# Substitutions in an antibody Fv against cytochrome c

The target was a cytochrome c from an Acidobacteriota bacterium, a member of a family of heme proteins that carry electrons.

Target sequence: MRLHYKRLLAASLSIIAFSLTACDSSSSASRHPLTIEEQHGREVFQASCAICHNAYKEEPLQGPPLVGMFRKQALPSGMPATDPHVRETIMTGRRNMPPFNAVLDEKQLNDLMAFLHTL

The site consisted mostly of loops, with a polar region around Gln62, Arg94, Arg95 and Asn96 and a hydrophobic surface including Ile51, Pro98, Pro99, Phe100 and Val103. The binder was an antibody Fv, numbered here sequentially along each chain. Its residues are labelled heavy-chain or light-chain, and contact partners without a label belong to the target.

Starting design: VH: EVQLQQSGAELVRPGSSVKISCKGSGYNFTLSSMNWVKQRPGQGLEWIGQIFPRWGITNYNGKFKGKATLTADKSSSTAYMQLSSLTSEDSAVYFCASMPINYTSDSTFWGQGTSVTVSS VL: DIVLTQSPASLTVSLGQRATISCRASESLYYEGYNFLHWYQQKPGQPPKLLIYRASNLQSGIPARFSGSGSRTDFTLTINPVEADDVATYYCQQDLYAPFTFGGGTKLEIK

Predicted complex (target, then binder):
């Protein structure tokens, strides 16, 4: 009984230590911490955009999901996924997407764009 | 059942202002835009502008900037349009129309129209 | 501004015949897999009544003799067969880009 118990404890400690090391390496390699500008952009997104757009899921809401929007060849509209086209869409609106040109200032728009690039 | 009930007909003098209302029921007022459309007698339809009640954002046809002012009261689900500095060119029927925000909604809903007559 | 050009401005047909109304947009109305061109019927003293949404989708409660076709800049409303109740003015309308715009209208009459 004591020999069996010691084996279980040693295996448990080894697994815990290895798991902690692996998690740290995995977290740092796969995660991109948001800059201050990107964090502010996330706040702008949550306040104005998140009710209609999923940032992290492929499930549509009132509008299309924005997951990986700048890694794709085209926006949902079929237009190129470029900063000028995305900025114009946000500022001038489309159909029932409101134009945000009177609500977002230049800094808010720039920080929002920085956040959208992290998706 | 969606309903848009507009305020009654207006007979007004040149140079004055008028404010007409559109009360919505049977749908989520803040997940739609409220649009306003002008129709002069025997003429076509002109879009005046829209308001997004959730954000208070307005979007105007440039032709109506300075003529029309759009507001909304979320608590009463009522949209308003004020027309200022009235002339005979403003004599028309004015419609409100509610447009759902998402693409999958099948319908724009229309009010019954409000007649505005500007007479000297 | 997107200009919608309707033709003809007026149309007279016999009962039971086909009526065809054209709408051409000055810019493409195609966005995210849909064409944002709609067809309305309007009778005197009434608000516009939606017939066809997003170019080709029949609105609930509208008879199947109304149909829409076309894409991008060229759109058609077809009424087949024409019935007496169809005497009205017909408008195309786009709601993709502000300012939203209407065609000039087509007045349909019966011989």
């Amino acid at each position: 009984m004591r020999l069996h118990y010691k084996r279980l404890l040693a295996a448990s400690l080894s697994i815990i230590a290895f798991s902690l090391t692996a998690c740290d390496s995995s977290s740092s390699a796969s995660r991109h911490p948001l800059t201050i500008e990107e964090q502010h952009g996330r706040e702008v997104f949550q306040a104005s955009c998140a009710i209609c757009h999923n940032a992290y899921k492929e499930e549509p809401l009132q509008g299309p999901p924005l997951v990986g929007m700048f890694r794709k060849q085209a926006l949902p509209s079929g237009m190129p996924a470029t900063d000028p086209h995305v900025r114009e869409t946000i500022m001038t609106g489309r159909r029932n997407m409101p134009p945000f040109n009177a609500v977002l200032d230049e800094k808010q728009l720039n920080d929002l764009m920085a956040f959208l690039h992290t998706l | 059942e969606v309903q848009l009930q507009q305020s009654g007909a207006e007979l007004v003098r040149p140079g004055s202002s008028v404010k007409i209302s559109c009360k919505g029921s049977g749908y989520n007022f803040t997940l739609s835009s409220m649009n306003w459309v002008k129709q002069r007698p025997g003429q076509g339809l002109e879009w005046i502008g829209q308001i997004f009640p959730r954000w208070g954002i307005t979007n105007y046809n440039g032709k109506f900037k300075g003529k029309a002012t759009l507001t909304a009261d979320k608590s009463s689900s009522t949209a308003y349009m004020q027309l200022s500095s009235l002339t005979s060119e403003d004599s028309a029927v004015y419609f409100c129309a509610s447009m759902p925000i998402n693409y999958t909604s099948d319908s724009t809903f229309w009010g019954q129209g409000t007649s505005v007559t500007v007479s000297s | 501004d997107i200009v919608l050009t309707q033709s003809p401005a007026s149309l007279t047909v016999s009962l039971g015949q086909r009526a065809t109304i054209s709408c051409r947009a000055s810019e493409s109305l195609y966005y995210e897999g849909y064409n944002f061109l709609h067809w309305y019927q309007q009778k005197p003293g009434q608000p516009p009544k939606l017939l066809i949404y997003r170019a080709s989708n029949l609105q609930s409660g509208i008879p199947a003799r109304f149909s829409g076709s076309g894409s991008r800049t060229d759109f058609t409303l077809t009424i087949n067969p024409v019935e007496a109740d169809d005497v009205a003015t017909y408008y195309c309308q786009q709601d993709l880009y502000a300012p939203f715009t209407f065609g000039g209208g087509t007045k349909l009459e019966i011989k």

At the outset, heavy-chain CDR-H2 covered the hydrophobic surface, CDR-H3 reached Gln62, Arg95 and Asn96, and light-chain loops met Pro76, Ser77, Arg94 and Arg95. Every structure and binding effect described here was predicted by computation, and none was measured. Each candidate was built from the incumbent, the best design up to that point, and compared with it.

## Heavy-chain Phe52Arg/Ile57Tyr

The heavy-chain pair Phe52Arg/Ile57Tyr produced a large predicted loss. In the incumbent, heavy-chain Phe52 lay against Asn96, Pro98 and Pro99, while its CDR-H2 neighbor Ile57 touched both prolines, Phe100 and Val103. The candidate could not be placed reliably on the target. A charge and a bulkier ring may have suited this nonpolar surface poorly, although their effects could not be separated. Both were discarded.

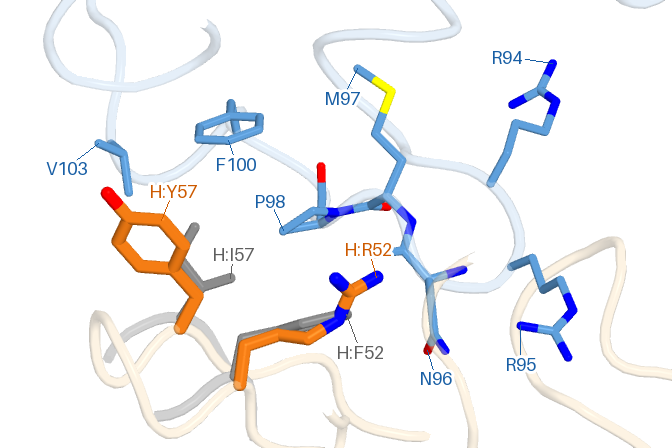
Heavy-chain Phe52Arg/Ile57Tyr is overlaid on the earlier pose near target Asn96, Pro98, Phe100 and Val103, with old side chains gray, new ones orange and target residues blue. In every panel, a dashed line is a polar contact in that particular model; some don't hold up in repeat predictions, and the text doesn't count them.

## Heavy-chain Ile57Val/light-chain Phe36Asp

Combining heavy-chain Ile57Val with light-chain Phe36Asp left the ranking about unchanged. The shorter valine retained only Pro99 of the isoleucine's partners. In CDR-L1, the aspartate kept the phenylalanine's contact with Arg95 and added a salt bridge, but light-chain Asp95 lost its own bridge to that arginine. The pose shifted, bringing heavy-chain Leu31 against Ile51 and light-chain Tyr31 against Arg95. Gains and losses apparently balanced, and the incumbent stayed.

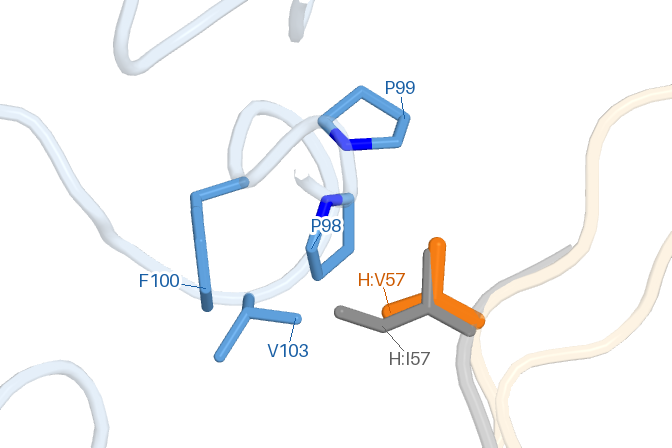
Heavy-chain Ile57Val is shown with target Pro98, Pro99, Phe100 and Val103.

## Heavy-chain Leu31Gln/Asn59Ile/light-chain Leu96Arg

With heavy-chain Leu31Gln/Asn59Ile and light-chain Leu96Arg, the candidate was predicted to bind far worse. Previously, heavy-chain Leu31 had grazed Gln62, heavy-chain Asn59 had rested on Pro99, and light-chain Leu96 had formed a backbone-to-backbone hydrogen bond with Arg95. No dependable pose emerged afterward. Placing a new arginine beside the target's Arg94 and Arg95 could have caused repulsion, but either heavy-chain change might also have contributed. None was kept.

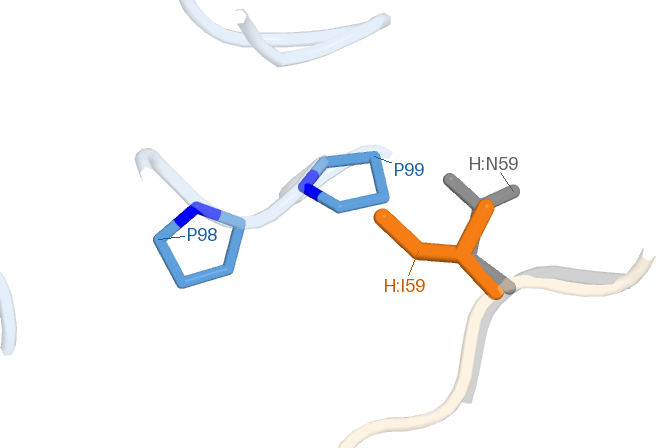
Heavy-chain Asn59Ile is superimposed on the earlier pose beside target Pro98 and Pro99.

## Heavy-chain Leu31Thr/Tyr103Phe

Heavy-chain Leu31Thr/Tyr103Phe ranked about level with the incumbent. The threonine in CDR-H1 met Ile51, where the leucine had only brushed Gln62. In CDR-H3, the tyrosine had lain against Arg95, whereas the phenylalanine settled on Pro60, Gly63 and Pro64 and hydrogen-bonded to Leu61, backbone to backbone. The ring evidently had another surface available to it, but the exchange offered no net advantage and was not adopted.

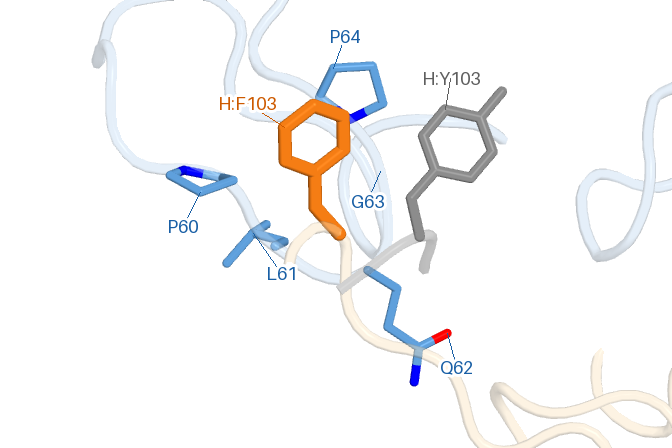
Heavy-chain Tyr103Phe appears beside target Pro60 through Pro64, with the old binder overlaid on the new pose.

## Heavy-chain Ile57Val/light-chain Phe100Leu

Heavy-chain Ile57Val together with light-chain Phe100Leu ranked far lower. The isoleucine had covered the hydrophobic surface around Pro98, while the CDR-L3 phenylalanine had only skimmed Arg95. The candidate had no trustworthy pose. Because the same valine had been tolerated alongside light-chain Phe36Asp, suspicion fell on the leucine or on this particular combination. The light-chain ring may have supported the surrounding loops more than its slight target contact suggested. The incumbent remained.

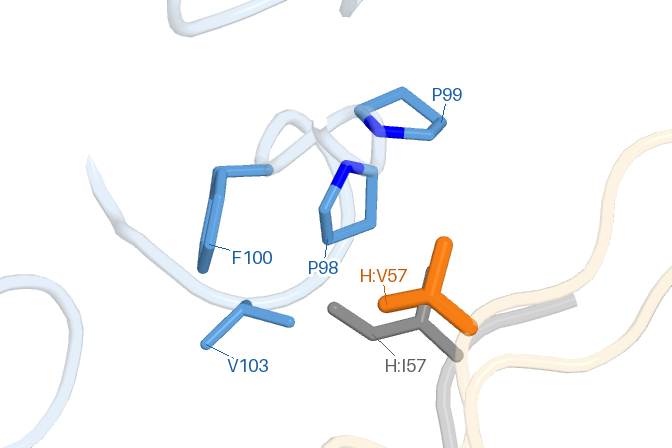
The heavy-chain Ile57Val substitution is drawn near target Pro98, Pro99, Phe100 and Val103.

## Heavy-chain Ile101Leu

The single substitution heavy-chain Ile101Leu gave a predicted gain. The isoleucine in CDR-H3 had packed against Asn96, whereas the leucine made only glancing contact with Asn96 and Gln62. Next door, heavy-chain Asn102 acquired a hydrogen bond from its backbone to Gln62, while light-chain Glu32 lost contact with Ser77. The benefit therefore probably came from how the loop settled, since the leucine itself touched so little. This candidate became the incumbent.

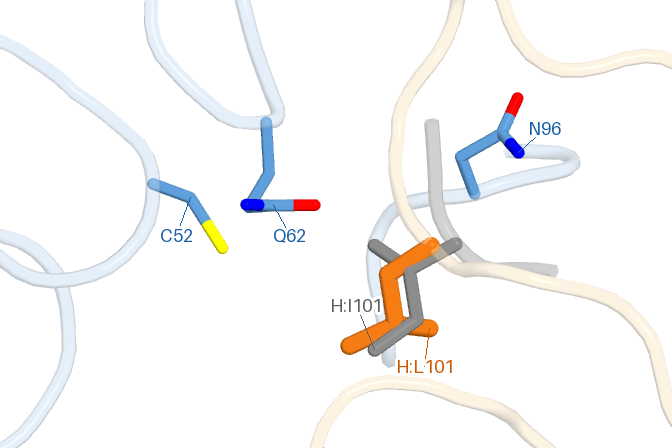
Heavy-chain Ile101Leu is shown among target Cys52, Gln62 and Asn96.

## Heavy-chain Arg54Tyr/light-chain Glu32Gln

A candidate carrying heavy-chain Arg54Tyr and light-chain Glu32Gln was predicted to bind better. The tyrosine in CDR-H2 took over the arginine's contact with Ile51, and adjacent heavy-chain Trp55 gained contact with Cys52. The glutamine in CDR-L1 stayed against Pro76, as the glutamate had, and added a hydrogen bond between their backbones. Each substitution removed a charge beside a nonpolar residue, which plausibly lowered the cost of displacing water. Neither could be credited alone, and both were carried forward.

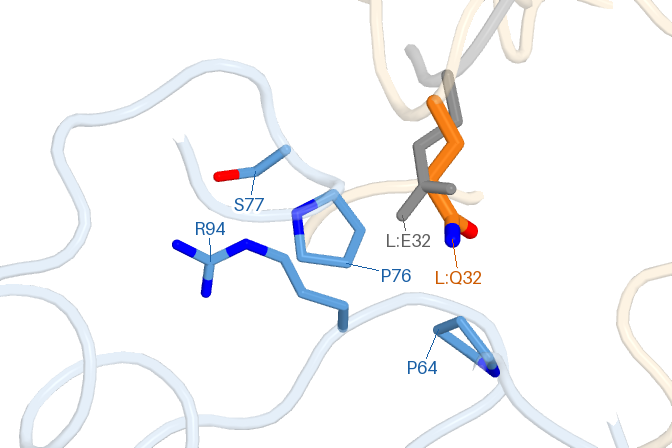
Light-chain Glu32Gln is shown with target Pro64, Pro76, Ser77 and Arg94.

## Heavy-chain Ser32Gly

Heavy-chain Ser32Gly led to a predicted loss. Neither serine nor glycine at this CDR-H1 position touched the target consistently. Elsewhere, heavy-chain Phe52 gained contact with Asn96, but the backbone of heavy-chain Asn102 lost its hydrogen bond to Gln62. Glycine allows greater backbone freedom and may have loosened the support for neighboring CDR-H3. The serine was retained.

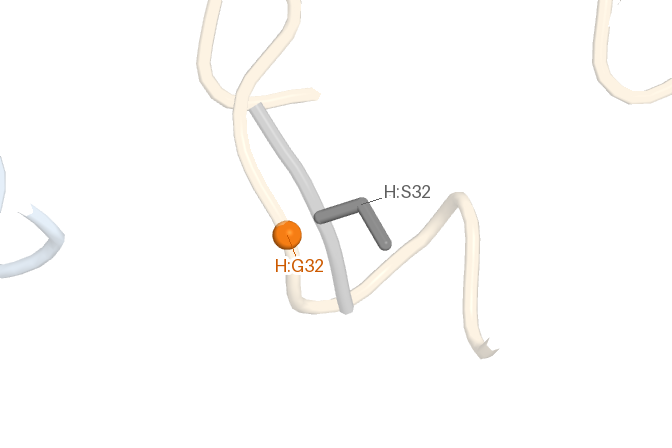
Heavy-chain Ser32Gly is shown with no target residue close enough to draw.

## Heavy-chain Met99Pro

The heavy-chain Met99Pro candidate ranked lower. At the base of CDR-H3, the methionine had packed against Arg95, while the proline scarcely reached Asn96. Heavy-chain Ser33 gained hydrogen bonding to Asn96, and heavy-chain Phe52 gained packing there, but the bond from the heavy-chain Asn102 backbone to Gln62 disappeared. Proline's constrained backbone may have reshaped the loop. As with Ser32Gly, added contact at Asn96 did not appear to compensate for a weaker hold on Gln62, and the substitution was dropped.

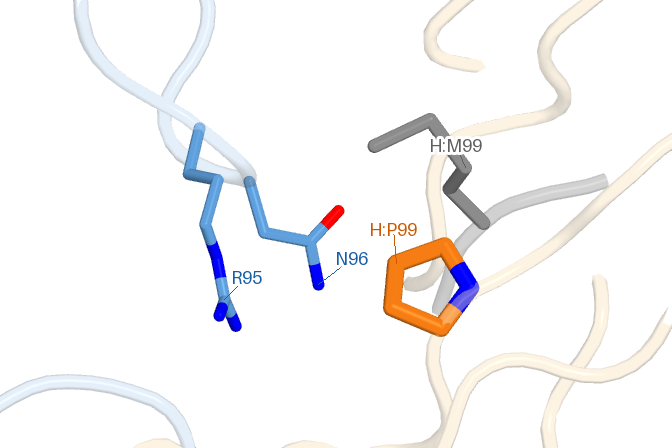
Heavy-chain Met99Pro is drawn beside target Arg95 and Asn96.

## Heavy-chain Pro100Phe/Asn102Thr/light-chain Phe36Ala

Heavy-chain Pro100Phe/Asn102Thr combined with light-chain Phe36Ala ranked higher. The proline's backbone had hydrogen-bonded to Asn96, and the asparagine's to Gln62; their replacements both packed against Gln62. The backbone of heavy-chain Leu31 now supplied a hydrogen bond to that glutamine, and heavy-chain Phe52 gained contact with Asn96.

Despite its small size, light-chain Ala36 still touched Arg95. Heavy-chain Leu101 gained packing against that arginine as heavy-chain Met99 and light-chain Asp95 lost theirs. Closer enclosure of Gln62 and a rearranged pocket for Arg95 could explain the result, though no substitution was isolated. All three entered the incumbent.

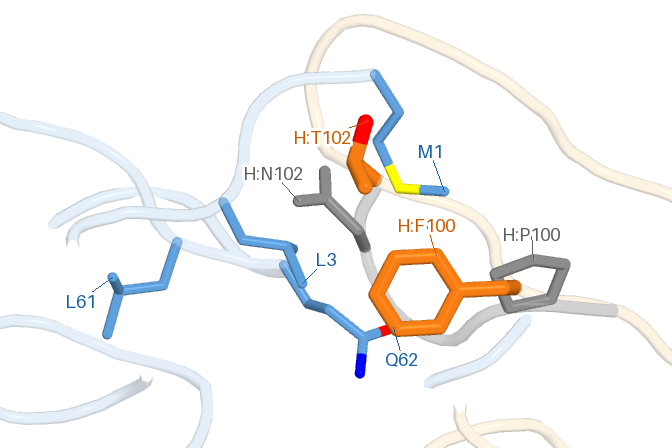
Heavy-chain Pro100Phe/Asn102Thr is shown near target Leu61 and Gln62, with the old binder superimposed on the new pose.

## Light-chain Tyr34Phe

Light-chain Tyr34Phe made little difference to predicted binding. The CDR-L1 tyrosine had both packed against Arg95 and hydrogen-bonded to it, while phenylalanine, lacking the hydroxyl, kept only the packing. Light-chain His38 also lost its hydrogen bond to Arg95, and light-chain Ala36 lost contact with it. These losses did not account for the neutral result, though they suggested that the bonds were dispensable while the ring remained. The incumbent kept its tyrosine.

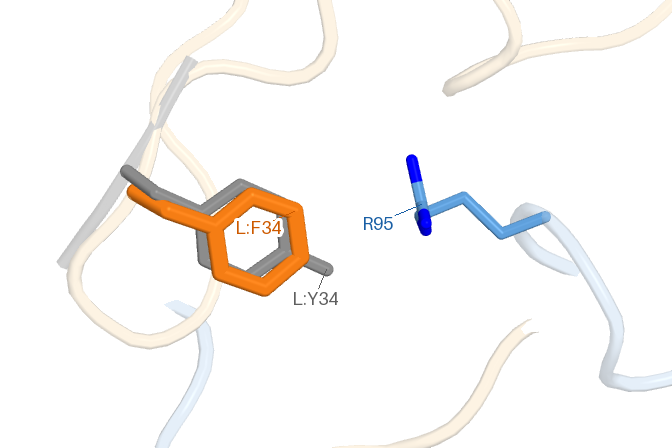
Light-chain Tyr34Phe is shown next to target Arg95.

## Heavy-chain Leu101Val

Heavy-chain Leu101Val was predicted to bind about as well as the incumbent. Both side chains packed against Arg95 and Asn96, while the residue's backbone hydrogen bond switched from Asn96 to Gln62. Valine branches at the beta carbon, as the original isoleucine did, so branching alone was unlikely to explain leucine's earlier advantage, although the surrounding loop had since changed. Leucine stayed.

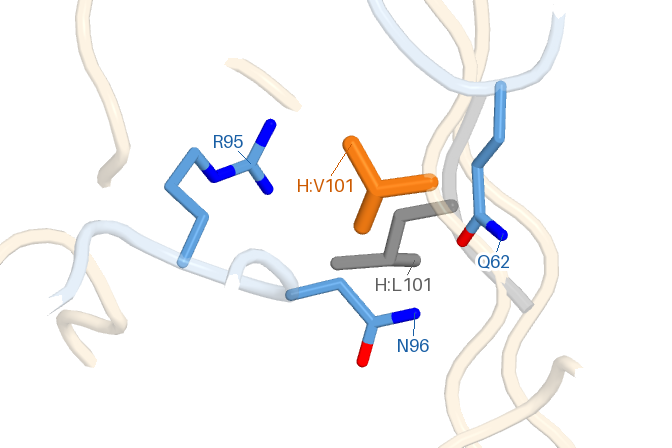
Heavy-chain Leu101Val is drawn with target Gln62, Arg95 and Asn96.

## Heavy-chain Tyr103Leu/Asp106Gln/light-chain Tyr97Phe

Heavy-chain Tyr103Leu/Asp106Gln with light-chain Tyr97Phe brought a large predicted loss. Heavy-chain Asp106 had formed a salt bridge with Arg95, whereas the neutral glutamine made no lasting contact. Heavy-chain Tyr103 had by then lain on Pro60 and Pro64, its backbone bonded to that of Gln62; the leucine touched Gly63 and Pro64 without that bond. Light-chain Phe97 only brushed Arg94, against which the tyrosine had packed.

The pose shifted as well. Heavy-chain Phe100 left Gln62 for Arg95 and Asn96, and heavy-chain Gln50 bonded to the Arg95 backbone, while heavy-chain Leu31 lost its bond to Gln62 and Leu101 its packing on Arg95. Weakening the hold on Gln62 and Arg95 together was a likely cause, but the blame could not be divided. The candidate was set aside.

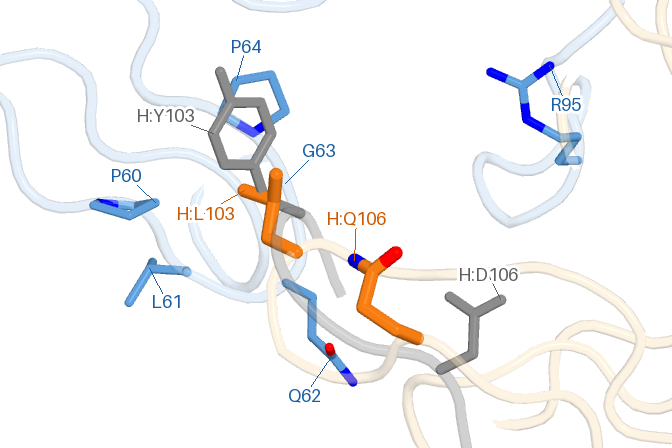
Heavy-chain Tyr103Leu/Asp106Gln is shown with target Pro60 through Pro64 and Arg95.

## Light-chain Asn57Arg

Light-chain Asn57Arg left predicted binding essentially unchanged. Neither residue at this CDR-L2 position made steady contact with the target, so the added charge was probably too remote to matter. The incumbent was retained.

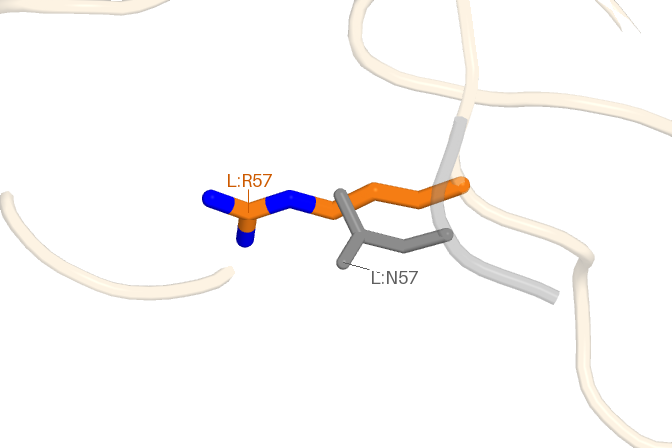
Light-chain Asn57Arg is shown without target residues, none being near enough to draw.

## The final design and what the target favored

The best design carried heavy-chain Arg54Tyr/Pro100Phe/Ile101Leu/Asn102Thr and light-chain Glu32Gln/Phe36Ala. It ranked far higher than the start, and its interface was predicted with confidence.

Final design: VH: EVQLQQSGAELVRPGSSVKISCKGSGYNFTLSSMNWVKQRPGQGLEWIGQIFPYWGITNYNGKFKGKATLTADKSSSTAYMQLSSLTSEDSAVYFCASMFLTYTSDSTFWGQGTSVTVSS VL: DIVLTQSPASLTVSLGQRATISCRASESLYYQGYNALHWYQQKPGQPPKLLIYRASNLQSGIPARFSGSGSRTDFTLTINPVEADDVATYYCQQDLYAPFTFGGGTKLEIK

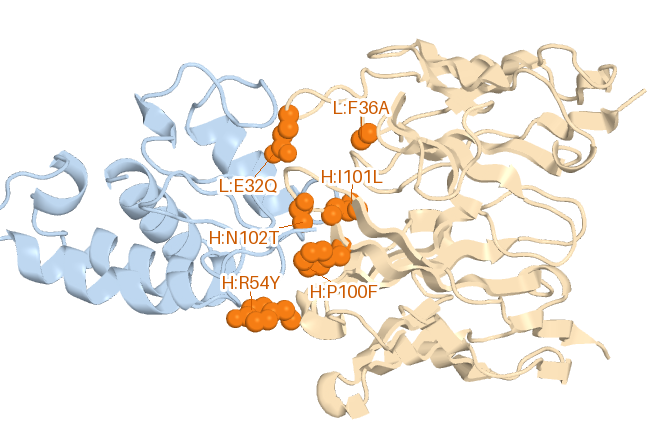
The final complex is shown with the target pale blue, the binder pale orange and the side chains that differ from the start as orange spheres.

The predictions favored aromatic and aliphatic cover for the hydrophobic surface. Heavy-chain Tyr54 and Trp55 lay on Ile51, and heavy-chain Phe52, Trp55 and Ile57 shared the stretch around Pro98. At Gln62 they favored packing from heavy-chain Phe100 and Thr102, with backbone hydrogen bonds from heavy-chain Leu31 and Tyr103. An aliphatic residue, leucine or valine, suited heavy-chain position 101.

At Arg95, the favored arrangement combined acidic partners, heavy-chain Asp106 and light-chain Asp95, with the rings of light-chain Tyr31, Tyr34 and Phe100 and a backbone bond from light-chain Leu96. Light-chain Tyr97 covered Arg94, and the hydroxyl of light-chain Tyr34 appeared optional.

The predictions argued most directly against glycine at heavy-chain position 32 and proline at heavy-chain position 99. On evidence from combined substitutions only, they also discouraged positive charge at heavy-chain position 52 or light-chain position 96, neutralizing heavy-chain Asp106, and replacing the rings of heavy-chain Tyr103 or light-chain Phe100 with leucine.